# Tuning a nanobody against a DUF2202 protein

The target is a DUF2202 domain-containing protein from Gemmatimonadota, and the sequence used here may be just one domain of it. Its binding site lies mostly on helices, with some loop residues, and mixes acidic, polar and hydrophobic side chains. All structures and binding effects here are computed, not measured, and may be mistaken.

Target sequence: MACGADEGPVAPTVTDTELAGILLAAIQDEYHAEAVYEGVLDDFGQVLPFANIVNAEIRHSTAIARLYENRGWDVPLNEWTPVDVPHFRTIVQACAVGVEGELANIALYDDLLAGVTLPLDVLQVFSTNRAASLEHHLPAFERCSEGVWTSG

Starting nanobody: QVQLQESGGGLVMTGGSLRLSCAVSGRTNIIRTMAWFRQAPGKEREFVSGMRWRSGSTYSADSVKDRFTISRDKTKNTVYLQMNSLKPEDTAVYYCAAGLGLLTEGETSEDFFDYWGQGTQVTVSS

Folding the sequences together gives this model.
Amino acid sequence: MACGADEGPVAPTVTDTELAGILLAAIQDEYHAEAVYEGVLDDFGQVLPFANIVNAEIRHSTAIARLYENRGWDVPLNEWTPVDVPHFRTIVQACAVGVEGELANIALYDDLLAGVTLPLDVLQVFSTNRAASLEHHLPAFERCSEGVWTSG
Amino acid sequence: QVQLQESGGGLVMTGGSLRLSCAVSGRTNIIRTMAWFRQAPGKEREFVSGMRWRSGSTYSADSVKDRFTISRDKTKNTVYLQMNSLKPEDTAVYYCAAGLGLLTEGETSEDFFDYWGQGTQVTVSS
């Protein structure tokens, strides 16, 4: 039956089970990025853009954690460790991986924002986090991957 | 959300050693940085030593880096400051501090830190 015509432009409302999975995917990606970028700082010192962006990733995961807390849900723990994630031989190599990671993060948010209708608070956090990745993190890592970086 | 309790201060002779402890409780999973500060009479509170909570990476002020070591015991949620070769200049109230951000700038102002203990007195006598 083609009754979907009444719901043409409007995606279905997300269930709590679906939303929990969506939040988990988002927060795990932010946790992983934090661990990778902290590892770079441990290996190379206070290197920009990593010094600035790692704290942005902490803010991103904190914002997602608040979405769990507002619903009375347990916040997933960050079980990534900077020791156990990939490490790099050079800062330029690390920055190239940063580019790949930020592109994947942007694509992840695009995927999570599609297909269902999200609550307004979730939409706001995801859109804000995605914008930071697209407009600030990605260009910074692109410059760094071309050899333009500084010690902080 | 995070509570810090220092202990282990006291009187010690020049050249001696002392180990401070900081018990960490509450929402410890949000902590990214732990540090020790100190404040001598009539002076501003100054950074002594800090640690990235998850990786264990440490940084100490130049004046103490060869004598003081920050460490932690994850199983007890406790941070330590081992102080060796103590000098009268080390006399101060020592504070434990916790930050929700990652220590990244190479210098650490007290504004970076969100939670503070009550302090413990260390007195180094001649």
């Amino acid at each position: 039956m083609a009754c979907g015509a009444d719901e043409g432009p409007v995606a279905p409302t997300v269930t709590d089970t679906e939303l929990a999975g969506i939040l988990l995917a988002a927060i795990q990606d932010e946790y992983h990025a934090e661990a990778v970028y902290e590892g770079v700082l441990d290996d190379f010192g206070q290197v920009l853009p990593f010094a600035n962006i790692v704290n942005a990733e902490i803010r991103h995961s904190t914002a997602i954690a608040r979405l769990y807390e507002n619903r009375g849900w347990d916040v997933p723990l960050n079980e990534w460790t900077p020791v156990d994630v990939p490490h790099f031989r050079t800062i330029v190599q690390a920055c190239a991986v940063g580019v790949e990671g930020e592109l994947a993060n942007i694509a992840l948010y695009d995927d999570l924002l599609a297909g269902v209708t999200l609550p307004l608070d979730v939409l706001q956090v995801f859109s804000t986090n995605r914008a930071a990745s697209l407009e600030h993190h990605l260009p910074a890592f692109e410059r760094c991957s071309e050899g333009v970086w500084t010690s902080g | 959300q995070v509570q810090l309790q220092e202990s282990g201060g006291g009187l010690v002779m020049t050249g001696g050693s002392l180990r401070l402890s900081c018990a960490v409780s509450g929402r410890t999973n949000i902590i990214r940085t732990m540090a020790w500060f100190r404040q001598a009479p009539g002076k501003e509170r100054e950074f002594v030593s800090g640690m990235r909570w998850r990786s264990g990476s440490t940084y100490s002020a130049d004046s103490v880096k060869d004598r003081f070591t920050i460490s932690r015991d994850k199983t007890k949620n406790t941070v330590y400051l081992q102080m060796n070769s103590l000098k009268p200049e080390d006399t101060a109230v020592y504070y434990c501090a916790a930050g929700l951000g990652l220590l990244t700038e190479g210098e650490t102002s007290e504004d970076f830190f969100d939670y503070w203990g009550q302090g413990t007195q260390v007195t180094v006598s001649s």

Numbering is sequential along each chain, with no antibody scheme applied. All three of the binder's recognition loops, CDR1, CDR2 and CDR3, touch the target. Each round makes its swaps in the running best, initially the starting nanobody, and is judged against it.

## Round 1: p.Gly101Leu

Q: Binder Gly101, in CDR3, only grazes target Asn55. What happens when it becomes leucine?

A: The modelled interaction gets stronger, and this design becomes the running best. Leu101 rests against target Asn55 and Ile58. It probably helps by covering a partly hydrophobic surface that glycine, with no side chain, leaves bare.

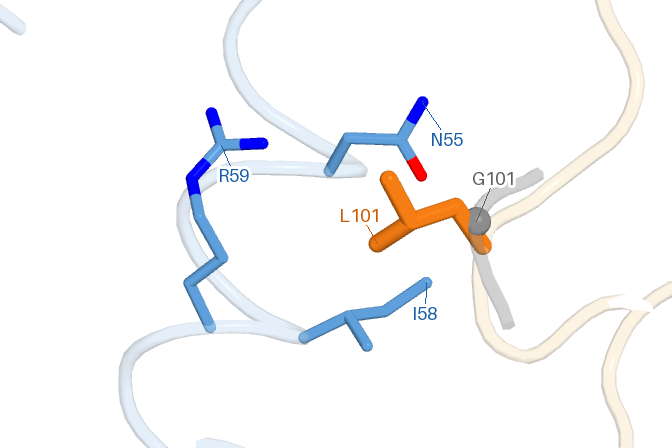
The p.Gly101Leu swap beside target Asn55, Ile58 and Arg59, with the old residue gray, the new one orange and the target's residues blue. The close-ups each come from a single predicted structure, whose polar contacts are dashed; a bond that most other predictions lack is treated as absent in the text.

## Round 2: p.Ser55Tyr and p.Ser57Glu

Q: In CDR2, binder Ser55 hydrogen-bonds to target Glu38 and Asp42 and touches Pro82, while binder Ser57 also bonds to Asp42. How do tyrosine and glutamate fare in their places?

A: The design ranks far worse and is dropped. Tyr55 lies against target Glu38, Gly39, Asp42 and Pro82 without the hydrogen bonds, and Glu57 brings negative charge close to Asp42. Binder Leu102 gains contact with target Ile58. Lost bonds and repulsion are both plausible causes, but the pair cannot separate them.

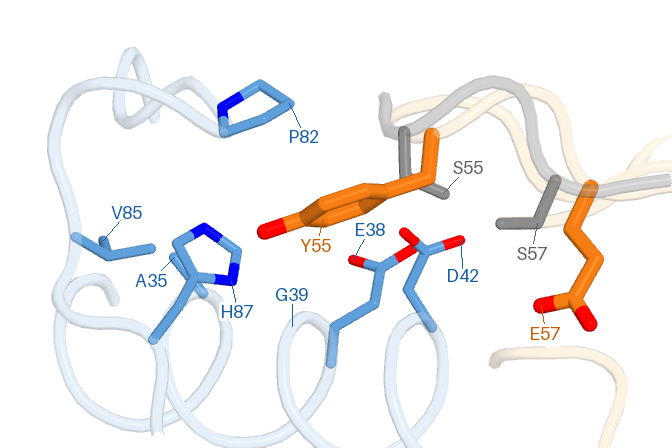
The p.Ser55Tyr and p.Ser57Glu swaps, with target residues including Glu38, Gly39, Asp42 and Pro82.

## Round 3: p.Arg52Asn and p.Thr104Asp

Q: Binder Arg52, in CDR2, leans on target Glu38 and forms a salt bridge, a pairing of opposite charges, with Asp42. Binder Thr104, in CDR3, now just brushes target Gln46 and Ala51. What do asparagine at 52 and aspartate at 104 do?

A: They give a far poorer predicted binder, and neither is kept. No reliable pose emerges, so there are no new contacts to read. Removing a positive charge while adding a negative one may suit this acidic region badly.

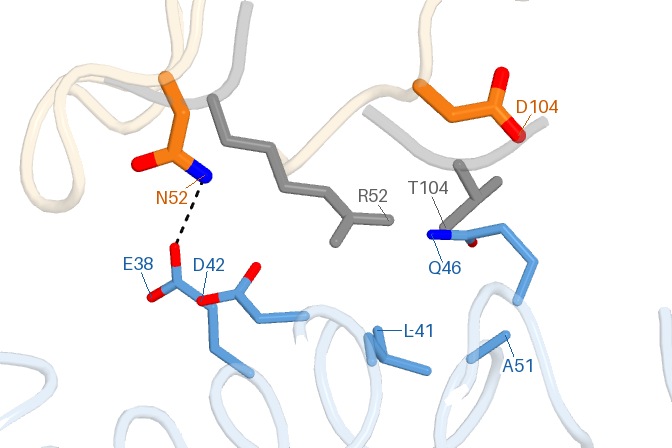
The p.Arg52Asn and p.Thr104Asp swaps, with target Glu38, Leu41, Asp42, Gln46 and Ala51.

## Round 4: p.Leu101Ile

Q: Binder Leu101 sits against target Asn55 and Ile58. How does its isomer, isoleucine, compare?

A: The modelled interaction gets much weaker, so leucine stays. The variant cannot be placed on the target with confidence. Isoleucine is similarly hydrophobic but branches nearer the backbone, which suggests that shape matters here, for either the fit or the loop's conformation.

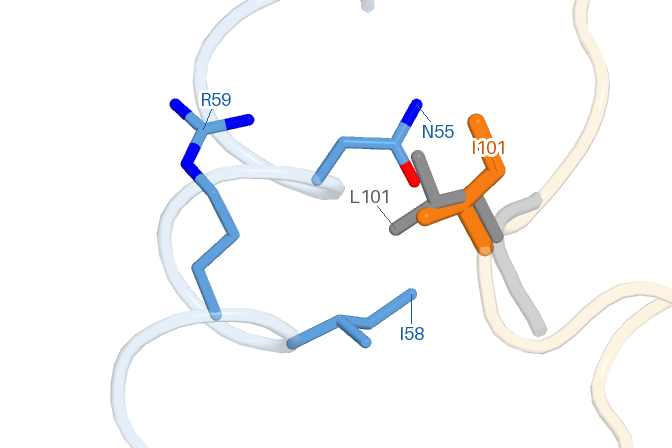
The p.Leu101Ile swap, with target Asn55, Ile58 and Arg59.

## Round 5: p.Ser55Leu

Q: Binder Ser55 offers its hydroxyl to target Glu38 and Asp42, next to Pro82. What follows when leucine alone replaces it?

A: The design ranks worse, and serine remains. Leu55 still touches target Glu38 and Pro82, but the hydrogen bonds vanish. Hydrophobic contact apparently cannot replace a hydroxyl that satisfies acidic neighbours.

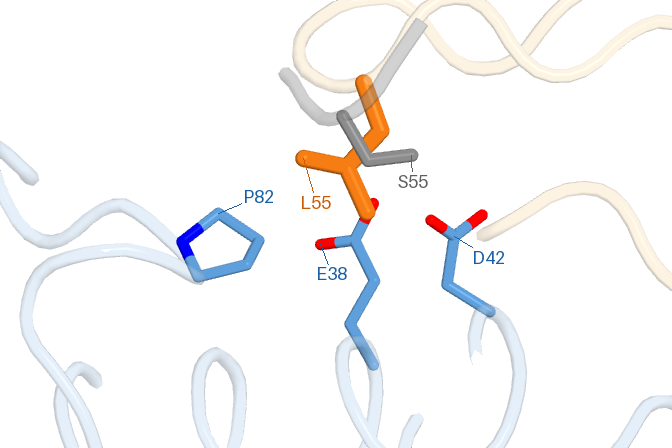
The p.Ser55Leu swap, with target Glu38, Asp42 and Pro82.

## Round 6: p.Leu101Arg

Q: What if binder Leu101, in contact with target Asn55 and Ile58, becomes a long, positively charged arginine?

A: The result is a far poorer predicted binder and is set aside. It has no dependable pose. Arginine may be a poor partner for target Ile58 and could be repelled by the nearby Arg59. Together with the isoleucine result, this points to a need for both the shape and the chemistry of leucine.

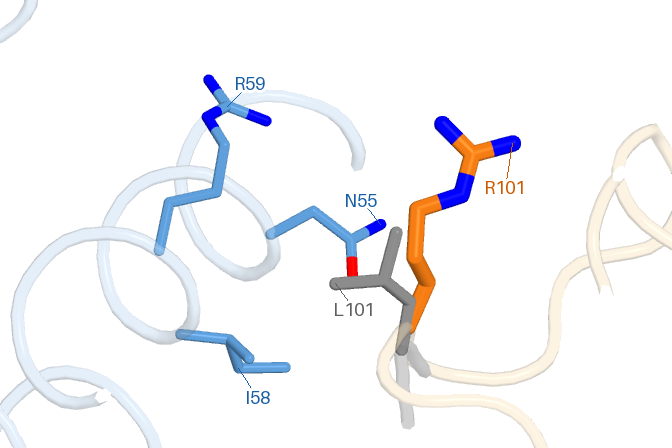
The p.Leu101Arg swap, with target Asn55, Ile58 and Arg59.

## Round 7: p.Arg54Leu and p.Ser57Asp

Q: Binder Arg54, in CDR2, touches target Asn78 and hydrogen-bonds to the backbone of Trp80. Binder Ser57 bonds to target Asp42. What comes of leucine at 54 with aspartate at 57?

A: This pair ranks far worse, leaving the running best unchanged. Its placement on the target is uncertain. As in round 2, an acid replaces a partner of target Asp42, so repulsion is a reasonable suspect, though neither swap is tested alone.

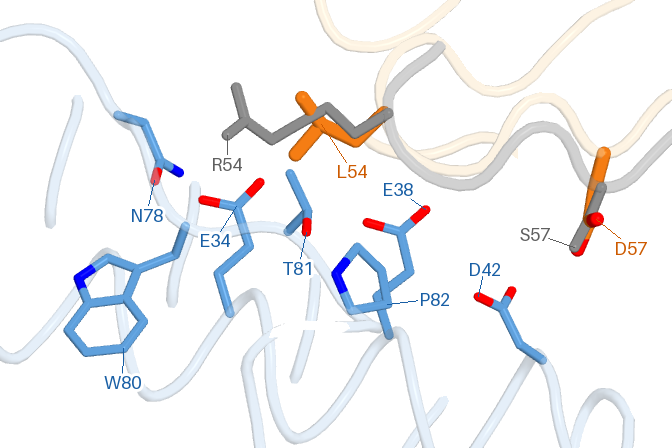
The p.Arg54Leu and p.Ser57Asp swaps, with target residues including Glu38, Asp42, Asn78 and Trp80.

## Round 8: p.Thr104Ser and p.Glu105Lys

Q: Binder Thr104 skims target Gln46 and Ala51, while binder Glu105 lies against Gln46 and makes a backbone hydrogen bond with it. How does the design respond to serine at 104 and lysine at 105?

A: The modelled interaction becomes much weaker, and both swaps are discarded. Ser104 keeps the same faint contacts, but Lys105 hardly reaches target Gln46 and the backbone bond is gone. Binder Leu102 again picks up target Ile58. This stretch of CDR3 may have slipped, although either swap could be responsible.

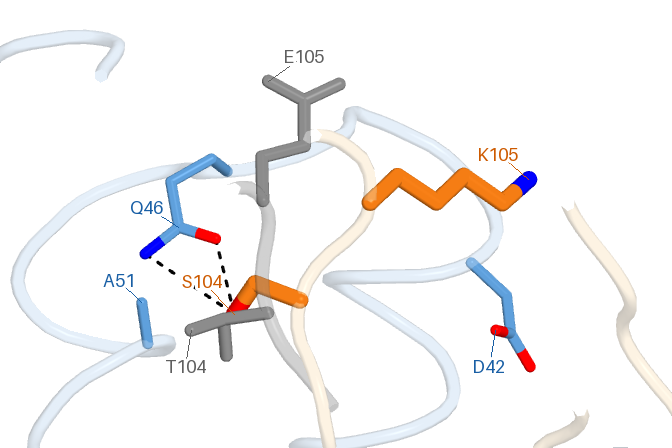
The p.Thr104Ser and p.Glu105Lys swaps, with target Asp42, Gln46 and Ala51.

## Round 9: p.Arg52Asn

Q: Binder Arg52 rests on target Glu38 and pairs with Asp42. What does asparagine do here when position 104 is left alone?

A: It makes a poorer predicted binder, so arginine stays. Asn52 finds no lasting contact, and binder Ser55 loses touch with target Pro82. Binder Tyr59 and Thr104 engage target Gln46, and binder Leu102 meets Ile58, but these gains seem not to repay the lost salt bridge. The drop is smaller than in round 3, suggesting that Asp104 adds harm there.

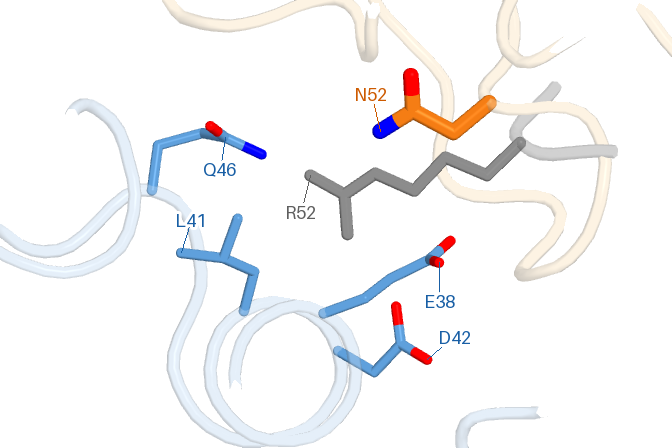
The p.Arg52Asn swap, with target Glu38, Leu41, Asp42 and Gln46.

## Round 10: p.Arg54Ser

Q: Binder Arg54 reaches target Asn78 and the backbone of Trp80. What is the effect of shortening it to serine?

A: The design ranks better and takes over as the running best. Ser54 gives up those contacts and settles against target Pro82. Holding a long, flexible arginine in place may cost more than it returns, but the contacts alone do not explain the gain.

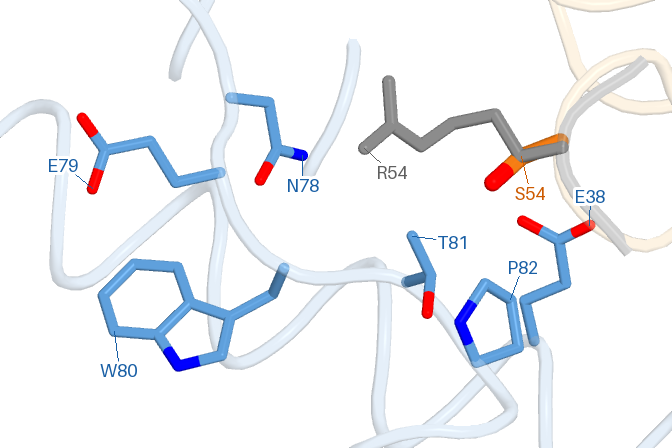
The p.Arg54Ser swap, with target Glu38 and the stretch from Asn78 to Pro82.

## Round 11: p.Thr33Ser

Q: Binder Thr33, in CDR1, has no consistent contact with the target. What does trimming it to serine do?

A: The ranking is about the same, and the swap is not adopted. Ser33 also stays off the target, which probably explains the indifference. Binder Ser55 gains a backbone hydrogen bond to target Glu38, with no evident benefit.

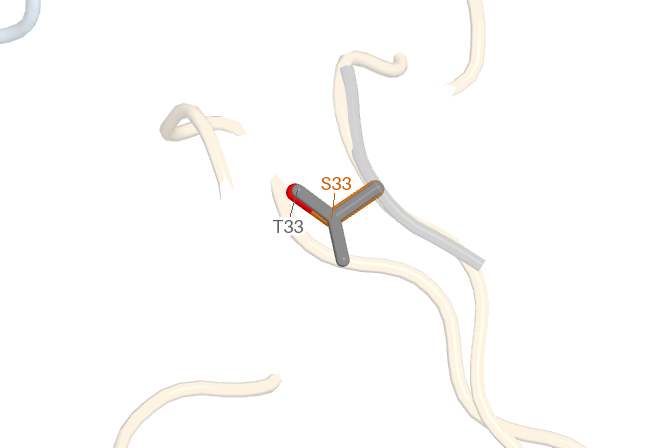
The p.Thr33Ser swap, with no target residue close enough to be drawn.

## Round 12: p.Asn29Asp and p.Thr33Ser

Q: Binder Asn29, in CDR1, lies against target Leu77, and binder Thr33 makes no regular contact. What happens with aspartate at 29 and serine at 33 together?

A: The modelled interaction gets stronger, and both swaps enter the running best. Asp29 still touches target Leu77, Ser33 remains apart, and binder Ser55 again gains its backbone bond to target Glu38. Since Ser33 alone is neutral, Asp29 is the likelier source of the gain, perhaps in combination with it. Its contacts do not reveal why.

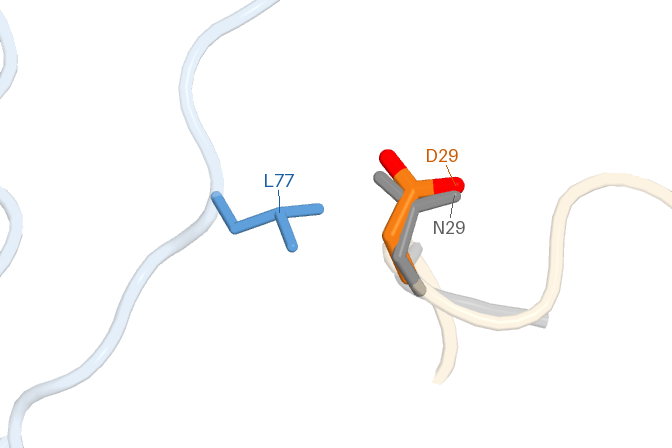
The p.Asn29Asp swap, with target Leu77.

## Round 13: p.Asp29Gly and p.Ser55Thr

Q: Binder Asp29 touches target Leu77. Binder Ser55 bonds to target Glu38 and Asp42 and rests on Pro82. How do glycine at 29 and threonine at 55 perform?

A: The design ranks far worse, and neither swap survives. Gly29 scarcely meets target Leu77, and Thr55 only grazes Glu38 and Asp42, though binder Ser54 gains a hydrogen bond to Glu38. Threonine's extra methyl may misplace its hydroxyl, and glycine may loosen CDR1; their shares are unknown.

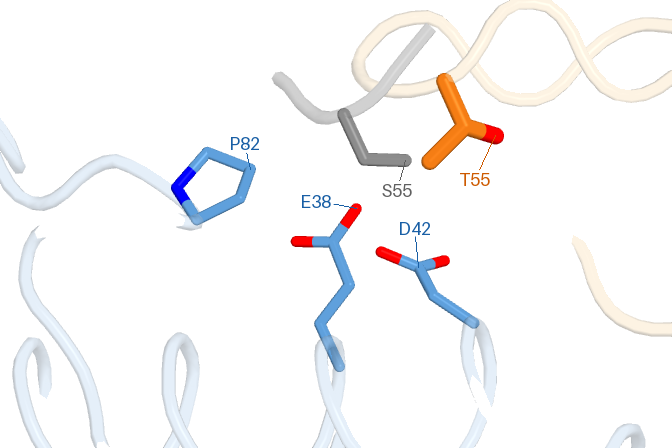
The p.Ser55Thr swap, with target Glu38, Asp42 and Pro82.

## Round 14: p.Arg32Lys

Q: Binder Arg32, in CDR1, forms a salt bridge with target Glu34 and lies along both Glu34 and Ile58. How does lysine, with the same charge, compare?

A: It yields a poorer predicted binder, so Arg32 is retained. Lys32 keeps the salt bridge and the contact with target Ile58, but no longer nestles against Glu34. Binder Ser55 also loses its backbone bond to target Glu38. Arginine's broad, flat tip probably supplies a fit that charge alone does not.

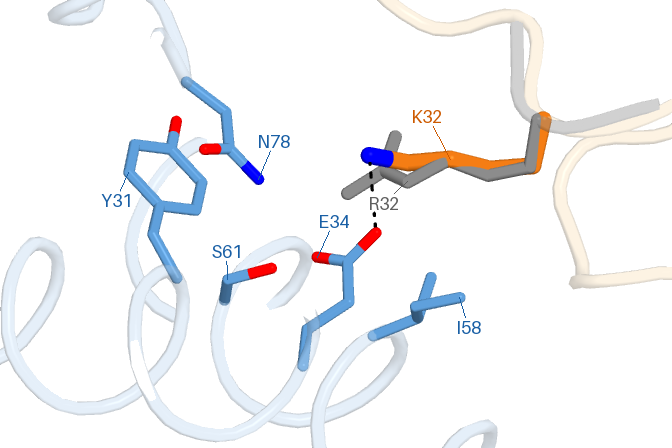
The p.Arg32Lys swap, with target residues including Tyr31, Glu34 and Ile58.

## Round 15: p.Ser54Lys

Q: Binder Ser54 sits against target Pro82. What does lysine do in its place?

A: The modelled interaction is essentially unchanged, and serine stays. Lys54 hydrogen-bonds to the backbone of target Asn78 and Trp80, while binder Ser55 loses its backbone bond to target Glu38. Length and positive charge are evidently tolerated here, so neither alone accounts for arginine trailing serine.

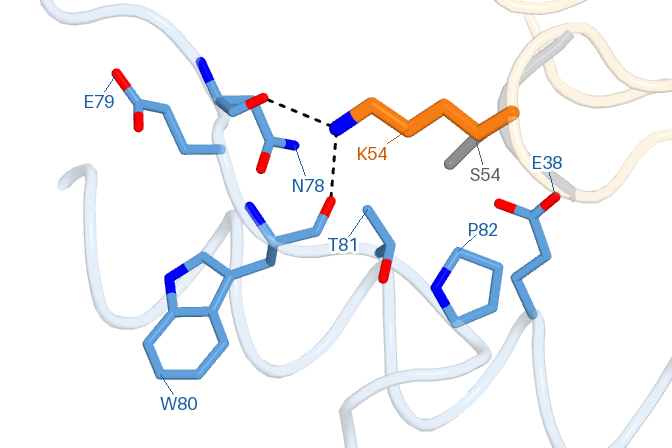
The p.Ser54Lys swap, with target Glu38 and the stretch from Asn78 to Pro82.

## Round 16: p.Ser54Asp

Q: And if binder Ser54, beside target Pro82, becomes aspartate?

A: The variant ranks far worse and is rejected. No trustworthy pose is found. A negative charge would plausibly be repelled by target Glu38 and by the backbone oxygens of the neighbouring loop, a problem that serine, lysine and arginine all avoid.

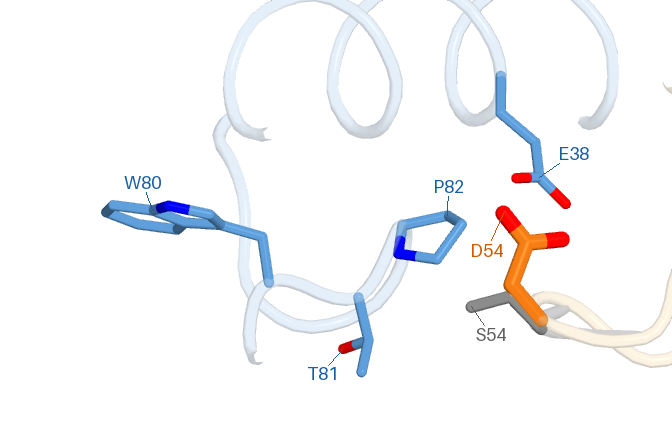
The p.Ser54Asp variant laid onto the earlier design's pose, with target Glu38, Trp80, Thr81 and Pro82.

## The overall best design

The best design comes from round 12 and carries p.Asn29Asp, p.Thr33Ser, p.Arg54Ser and p.Gly101Leu. It ranks far better than the starting nanobody, and its interface is predicted with confidence.

Final nanobody: QVQLQESGGGLVMTGGSLRLSCAVSGRTDIIRSMAWFRQAPGKEREFVSGMRWSSGSTYSADSVKDRFTISRDKTKNTVYLQMNSLKPEDTAVYYCAAGLLLLTEGETSEDFFDYWGQGTQVTVSS

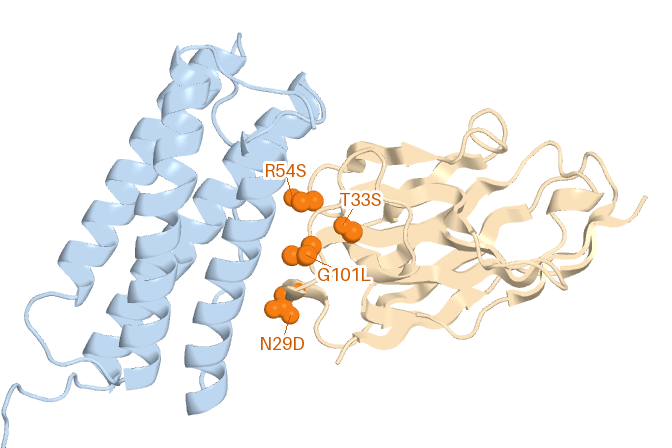
The whole final complex, with the target pale blue, the binder pale orange and the side chains that differ from the start as orange spheres.

## What this target wants from a binder

At target Glu38 and Asp42, the predictions favor a positive charge and small hydrogen-bond donors: binder Arg52, Ser55 and Ser57. Binder position 54 does equally well with serine or lysine. Across from target Glu34, they prefer arginine to lysine at binder position 32.

Over target Asn55, Ile58 and Arg59, they favor leucine at binder position 101, ahead of glycine, isoleucine or arginine. Binder Leu102, against target Glu38 and Val54, and Arg27, paired with target Glu69, also carry the modelled interface, though neither is varied. Binder Glu105 at target Gln46 and Asp29 at target Leu77 look worth keeping, on evidence from paired swaps.

The predictions argue against acids in CDR2, clearly at position 54 and tentatively at 57, and against larger side chains at 55. They also caution against assuming that similar residues are interchangeable, or that a new contact means a better design.